# Mutations in a minibinder against a carrier domain-containing protein

The target was a carrier domain-containing protein from Mycobacteriales.

Target sequence, possibly a single domain of the protein: MPHPADDTLTHAVADLVAQATDGIIDVSSTETAGTSFADAGMTSLSFLRLVDALEIRYGIEIDLEHDIGSMRTVALIVEYLRAQGLP

Starting binder sequence: SPSILQRMANSYMDLIRENGNTPEEAKEVVRAQYKKVFDLWFEVIGPPDITPEGREEALKRENAFIDSFLDDVLPLMEAGREDEIPNLIQ

Here is the predicted structure of the unmutated complex.
């Protein structure tokens, strides 16, 4: 059986993480999609840049006080976006 | 909607132009506004084993980034070149 195909949405979100952290955090594979942003060394400012990038890319509005717990990893963000009806 | 850094720049400029704050007073207000988000981050996501000293150092580093960014915003604002602020944000 071939390796499971990487999710296109997962790769797109991981690219935004890399952009928000100026390339410092590379969580671009299925094996790293569950990595906690805190464990990867993300700062709160870089996290806010990630949130901004998500809002712009997907045309959504993120309420951090209610949604921040769903944003600890790439995989959780993917689930959050899919719950918003996004591909 | 504008990015968080663009919103910081807009708040900074309004504090100076609308409220008459000095650049340093405006930075203090922006840092205080950011502190609220910083605290939320560490309460929900941040490393669970960070020491109080490590958390304070992280805040100092992020405030230094904010200060440096706003130092770049100020001359653009004074020259009427606000439309170039997105170039700082990339």
């Amino acid at each position: 059986m071939p390796h499971p195909a990487d999710d296109t949405l997962t790769h797109a979100v991981a690219d935004l993480v890399a952009q928000a952290t100026d390339g410092i955090i590379d969580v671009s594979s299925t094996e790293t999609a569950g990595t906690s942003f805190a464990d990867a060394g993300m700062t709160s400012l870089s996290f806010l840049r990630l949130v901004d990038a998500l809002e712009i890319r997907y045309g959504i509005e993120i309420d951090l006080e209610h949604d921040i717990g769903s944003m600890r990893t790439v995989a959780l963000i993917v689930e959050y976006l899919r719950a918003q009806g996004l591909p | 909607s504008p990015s968080i850094l663009q919103r910081m720049a807009n708040s900074y400029m309004d504090l100076i132009r609308e409220n008459g704050n000095t650049p340093e007073e405006a930075k203090e207000v922006v840092r205080a506004q950011y502190k609220k988000v910083f605290d939320l981050w560490f309460e929900v996501i941040g490393p669970p084993d960070i020491t109080p000293e490590g958390r304070e150092e992280a805040l100092k580093r992020e405030n230094a980034f904010i200060d440096s960014f706003l130092d770049d915003v100020l001359p653009l604002m004074e020259a009427g070149r606000e439309d170039e602020i997105p170039n700082l944000i990339q």

All structures and binding outcomes described here were predicted by computation, and none was measured experimentally.

## Variant 1: glutamate in place of Lys60

Glutamate in place of the binder's Lys60 left predicted binding about the same. Neither side chain at this site in helix 3 made a lasting contact with the target, which probably explains why reversing the charge mattered so little. Elsewhere, binder Arg7 switched its salt bridge from target Asp52 to Glu55. The mutation was not kept.

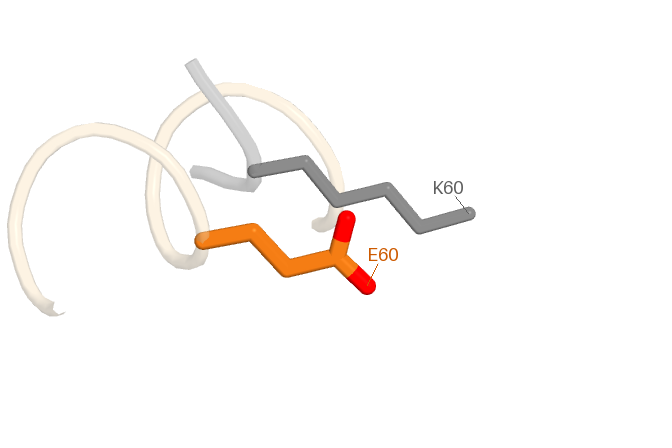
Glutamate (orange) in place of binder Lys60 (gray), with no target residue (blue in other close-ups) near enough to be drawn. The close-ups each come from a single predicted structure, whose polar contacts are dashed; some don't hold up in repeat predictions, and the text doesn't count them.

## Variant 2: serine in place of Trp41

Serine in place of the binder's Trp41 gave a predicted loss. From helix 2, tryptophan had rested against target Met42, Thr43, Ser44 and Phe47. Serine still touched Phe47 and formed a hydrogen bond with Ser44, but no longer reached the rest of that patch. A small polar group apparently could not make up for the surface that an aromatic ring covered, and Trp41 stayed.

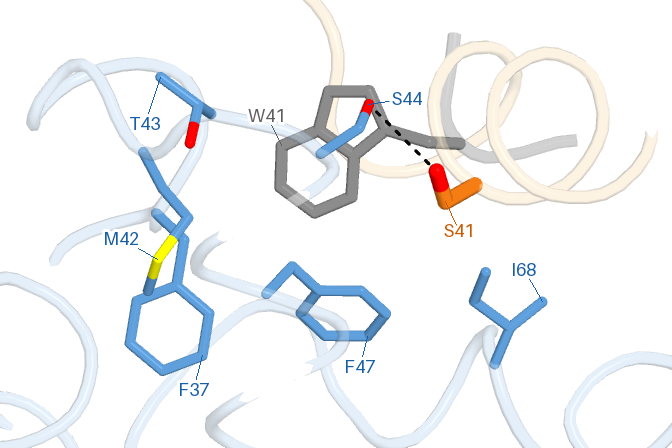
Serine in place of binder Trp41, with target Phe37, Met42, Thr43, Ser44, Phe47 and Ile68.

## Variant 3: asparagine in place of Gly46

With asparagine in place of the binder's Gly46, the result was a predicted loss. Glycine, in the loop after helix 2, had only grazed target Ala38, and asparagine found no regular partner, so direct contacts explained little. Glycine can adopt backbone angles that strain other residues, and the loop may have needed that freedom. The variant was set aside.

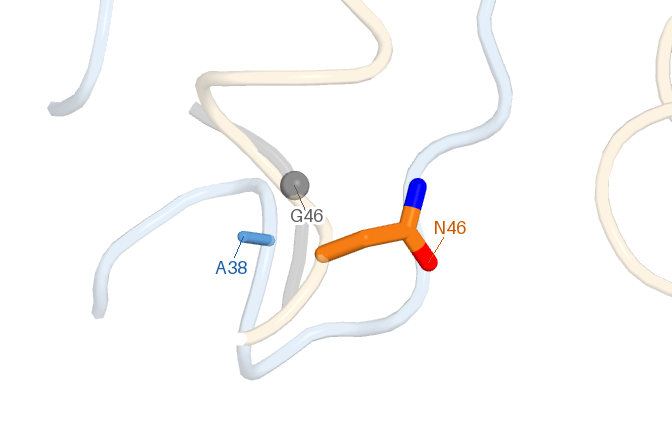
Asparagine in place of binder Gly46, near target Ala38.

## Variant 4: arginine in place of Glu62

Arginine in place of the binder's Glu62 led to a predicted loss. The glutamate, on helix 3, had formed hydrogen bonds with target Ser44 and with the backbone of Ser44 and Leu45. These residues begin a target helix, where exposed backbone NH groups generally suit a carboxylate. Arginine, a positively charged hydrogen bond donor, was presumably unable to fill that role, and it held no stable contact. A new salt bridge between binder Lys36 and target Glu65 did not compensate, and Glu62 was retained.

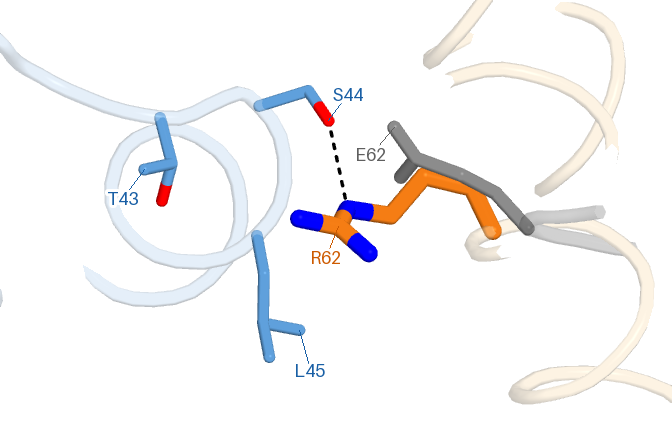
Arginine in place of binder Glu62, with the old binder overlaid on the new pose beside target Thr43, Ser44 and Leu45.

## Variant 5: glutamine in place of Trp41

Glutamine in place of the binder's Trp41 caused a large predicted loss and was discarded. The binder could no longer be placed reliably on the target, so there were no new contacts to interpret. Together with the serine result, this suggested that a polar, nonaromatic side chain was a poor substitute for a ring against target Met42 and Phe47.

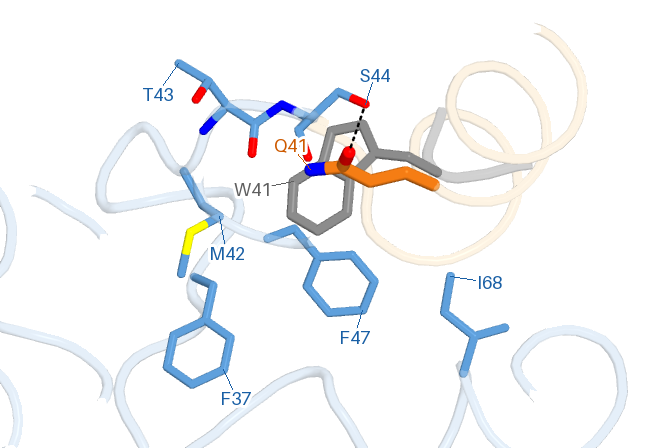
Glutamine in place of binder Trp41, with target Phe37, Met42, Thr43, Ser44, Phe47 and Ile68.

## Variant 6: tyrosine in place of Trp41

Predicted binding was essentially unchanged with tyrosine in place of the binder's Trp41. Tyrosine preserved the packing against target Thr43, Ser44 and Phe47, while a hydrogen bond to the backbone of Met42 replaced the packing on that residue. Another aromatic ring thus seemed able to do tryptophan's job. It offered no clear advantage, and the starting sequence remained the best design so far.

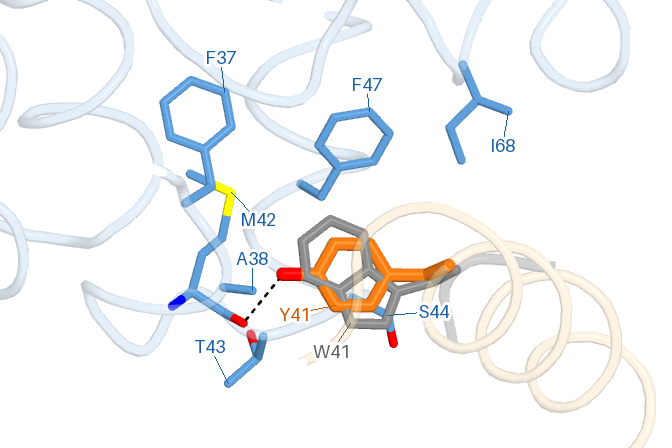
Tyrosine in place of binder Trp41, among target residues including Met42, Thr43, Ser44 and Phe47.

## Variant 7: valine in place of Ile4

Valine in place of the binder's Ile4 produced neither a clear predicted gain nor a loss. On helix 1, the shorter side chain gave up contact with target Arg49, but still lay against Leu48 and Asp52, and the backbone hydrogen bond to Asp52 survived. Both residues are branched and hydrophobic, and isoleucine's extra carbon appeared dispensable. The mutation was not carried forward.

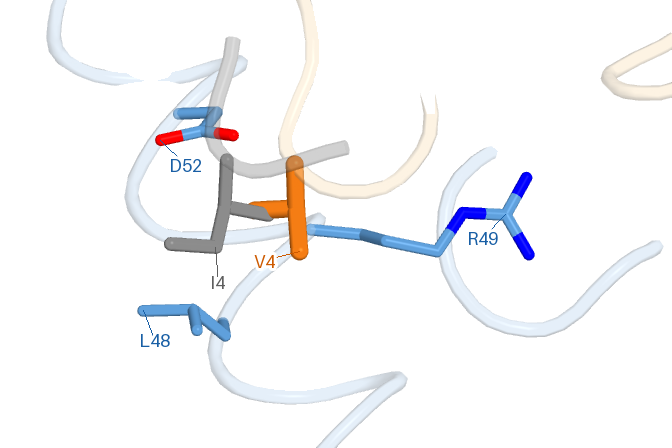
Valine in place of binder Ile4, with target Leu48, Arg49 and Asp52.

## Variant 8: isoleucine in place of Arg7

Putting isoleucine in place of the binder's Arg7 brought a predicted loss. Arginine had reached from helix 1 to form a salt bridge with target Asp52, whereas isoleucine made no persistent contact. With target Glu55 also nearby, this acidic surface probably favored a long, positively charged side chain over a short hydrocarbon. Arg7 stayed.

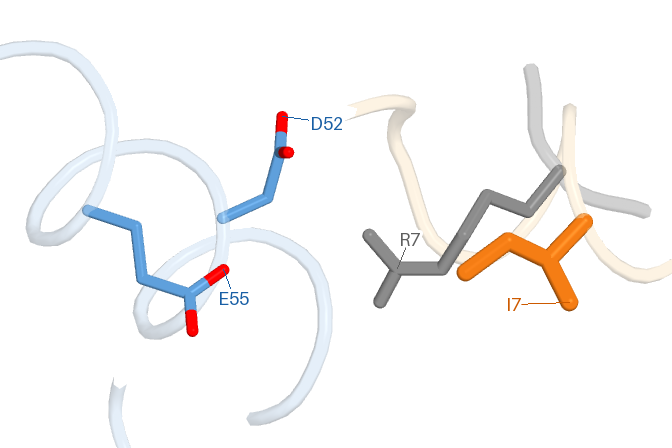
Isoleucine in place of binder Arg7, with target Asp52 and Glu55.

## Variant 9: tryptophan in place of Leu40

Tryptophan in place of the binder's Leu40 made little difference to predicted binding. Leucine, on helix 2, had touched target Leu64, Glu65 and Ile68, and tryptophan kept the hydrophobic partners, Leu64 and Ile68. Farther away, binder Met8 gained packing against target Leu45, while binder Arg7 lost its salt bridge to target Asp52. Such changes may have roughly balanced, and the variant was not adopted.

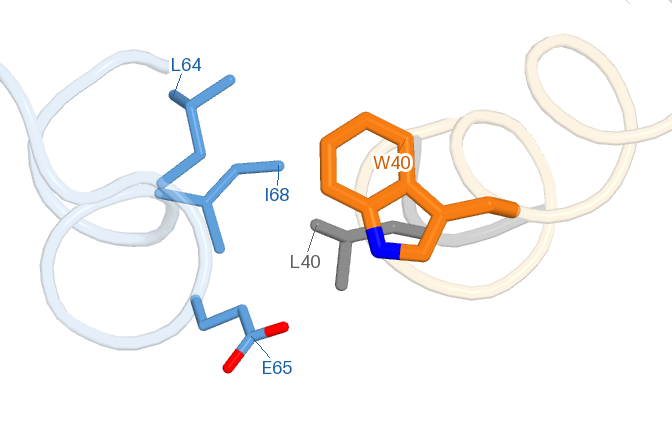
Tryptophan in place of binder Leu40, with target Leu64, Glu65 and Ile68.

## Variant 10: valine in place of Ser3

With valine in place of the binder's Ser3, predicted binding held about level. Serine, just ahead of helix 1, had only brushed target Asp52, and valine packed against it. A nonpolar group offers a carboxylate neither a hydrogen bond nor an opposite charge, so the closer contact was plausibly worth little. Serine was retained.

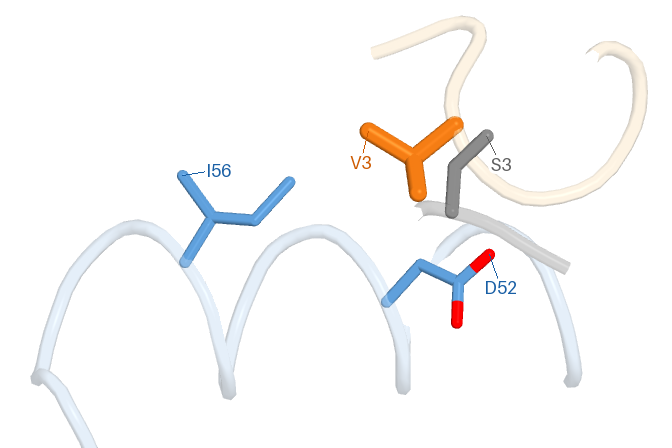
Valine in place of binder Ser3, with target Asp52 and Ile56.

## Variant 11: phenylalanine in place of Leu40

Phenylalanine in place of the binder's Leu40 resulted in a predicted loss and was dropped. The ring touched target Ile68 but lost leucine's contacts with Leu64 and Glu65. Size alone was an unlikely cause, because the larger tryptophan had been tolerated. Binder Arg7 and Tyr34 lost polar contacts, but they had done so with tryptophan too. A more consistent inference was that reaching target Leu64 mattered, as both leucine and tryptophan did so.

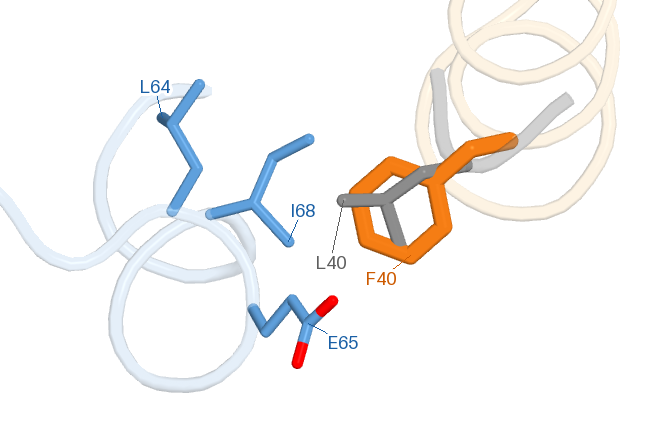
Phenylalanine in place of binder Leu40, with target Leu64, Glu65 and Ile68.

## Variant 12: valine in place of Ile45

For valine in place of the binder's Ile45, the outcome was a predicted loss. At the end of helix 2, isoleucine had spanned target Phe47 and Ile68, whereas valine reached only Ile68. The trimming tolerated at binder position 4 probably cost useful hydrophobic packing here, although contacts near the binder's N-terminus also rearranged. The starting sequence was still the best design so far.

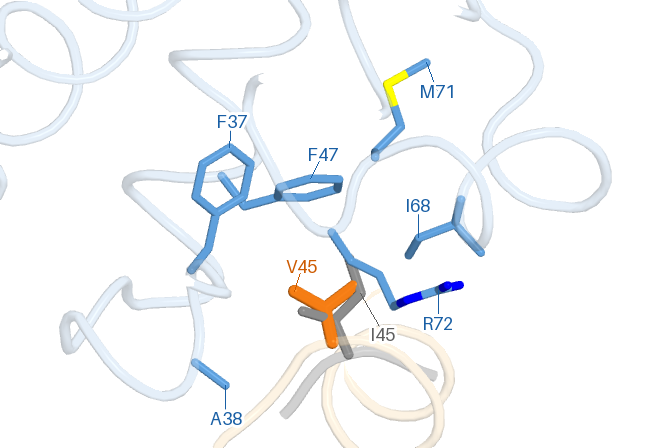
Valine in place of binder Ile45, among target residues including Phe47, Ile68 and Met71.

## Variant 13: isoleucine in place of Gly46

Isoleucine in place of the binder's Gly46 produced a large predicted loss and was rejected. No dependable arrangement of the complex emerged, so contacts could not explain it. Isoleucine is bulky and branches close to the backbone, restricting its angles more than asparagine does. Both results fitted the idea that this loop, near target Ala38, needed glycine's small size or flexibility.

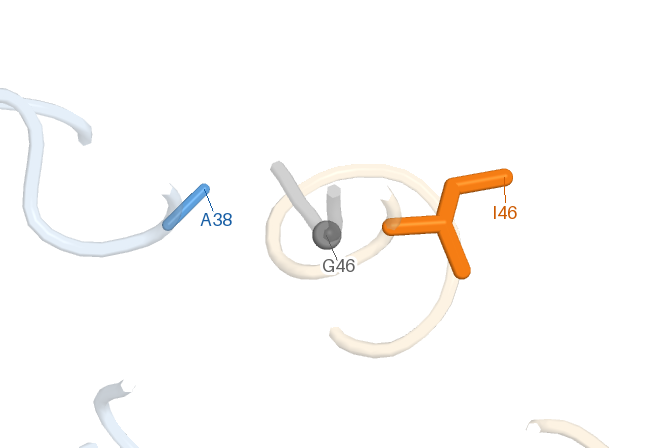
Isoleucine in place of binder Gly46, with target Ala38.

## Variant 14: phenylalanine in place of Trp41

Phenylalanine in place of the binder's Trp41 gave a large predicted gain, and this variant became the best design so far. The new ring lay against the same target residues as the old: Met42, Thr43, Ser44 and Phe47. The binder as a whole shifted, however. Its Ser3 gained a hydrogen bond to target Asp52 and packing against target Ile56, while its Ile4 left target Arg49 and met Val51. The salt bridge from binder Arg7 to target Asp52 disappeared, as did the hydrogen bond from binder Tyr34 to target Ser44.

The ring's own contacts did not explain the gain. One reading of the whole series was that the site needed an aromatic ring, which serine and glutamine lacked, and that a compact, wholly nonpolar one let the binder settle better than tryptophan's bulk or tyrosine's hydroxyl allowed.

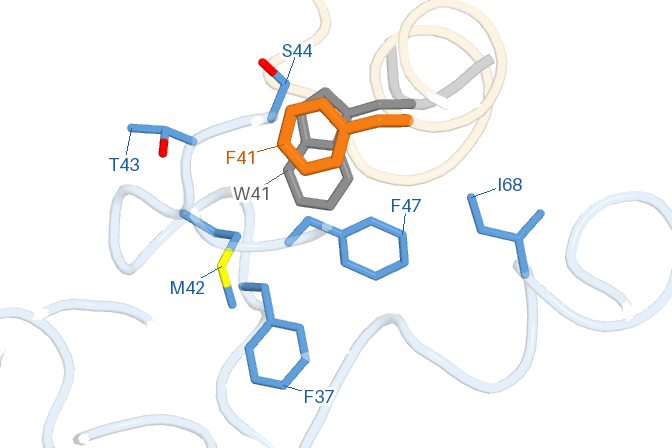
Phenylalanine in place of binder Trp41, with target Phe37, Met42, Thr43, Ser44, Phe47 and Ile68.

## Variant 15: phenylalanine in place of Glu62

Phenylalanine in place of Glu62, in the binder now carrying Phe41, yielded a predicted gain and was carried forward. In the shifted complex, glutamate had kept a hydrogen bond to target Ser44 but no longer held the target backbone. Phenylalanine instead packed against target Ser44 and Leu48, and binder Val44 picked up contact with target Arg72.

With glutamate's polar role already reduced, exchanging it for hydrophobic packing was probably a favorable trade. Arginine at this position had removed hydrogen bonds without making contacts of its own, though it was tried in the Trp41 binder, so the comparison was imperfect.

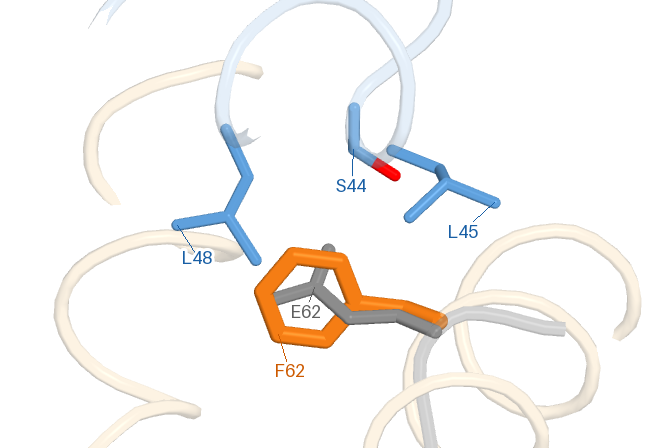
Phenylalanine in place of binder Glu62, with target Ser44, Leu45 and Leu48.

## Variant 16: methionine in place of Gln6

Methionine in place of the binder's Gln6 left predicted binding on a par with the best design so far. On helix 1, each side chain only skimmed target Asp52, so the more hydrophobic methionine apparently had little to pack against. The mutation was not kept.

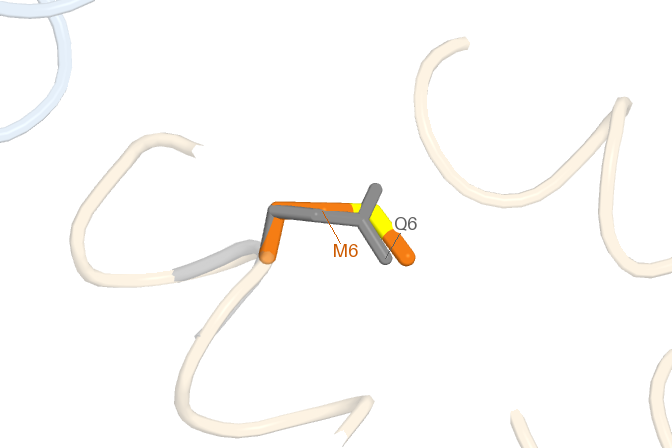
Methionine in place of binder Gln6, with no target residue close enough to be shown.

## The final design

The best design overall carried phenylalanine in place of Trp41 and phenylalanine in place of Glu62. It showed a large predicted gain over the start, and its interface was modelled with confidence.

Final binder sequence: SPSILQRMANSYMDLIRENGNTPEEAKEVVRAQYKKVFDLFFEVIGPPDITPEGREEALKRFNAFIDSFLDDVLPLMEAGREDEIPNLIQ

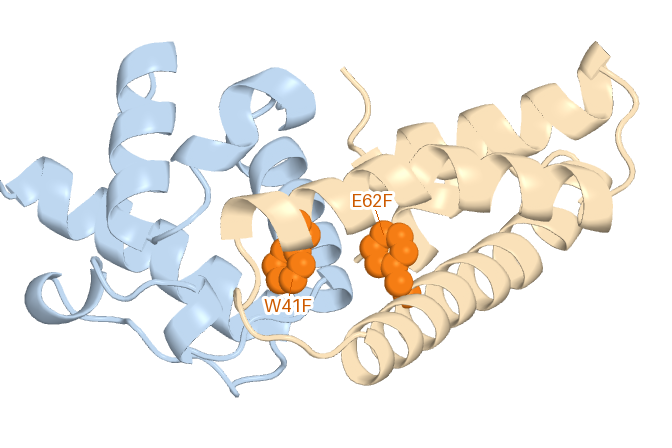
The whole final complex, with the target pale blue, the binder pale orange and the mutated side chains, Phe41 and Phe62, as orange spheres.

## What this target wanted from a binder

The predictions favored a hydrophobic core of closely fitting side chains. Binder position 41 did best with phenylalanine, set against target Met42, Thr43, Ser44 and Phe47. Beside it, isoleucine at 45 reached target Phe47, Ile68 and Met71, and leucine at 40 covered target Leu64, Glu65 and Ile68. Once Phe41 was present, phenylalanine was also preferred at binder position 62, against target Ser44 and Leu48. Binder Val37, Phe38, Val44 and Phe65 added packing, but were never varied.

At the target's acidic patch, the predictions favored arginine at binder position 7, which ended in salt bridges with target Glu55 and Glu61. Nearby, the binder's aliphatic Ile4 and Leu5 rested on target Leu48 and made backbone hydrogen bonds to target Asp52. Glycine was preferred in the binder loop at position 46.

The binder mutations to avoid, according to the predictions, were serine or glutamine at 41, asparagine or isoleucine at 46, valine at 45, phenylalanine at 40, isoleucine at 7 and arginine at 62, all tried in the starting design. Those tried at the peripheral positions 3, 6 and 60 offered no clear predicted gain.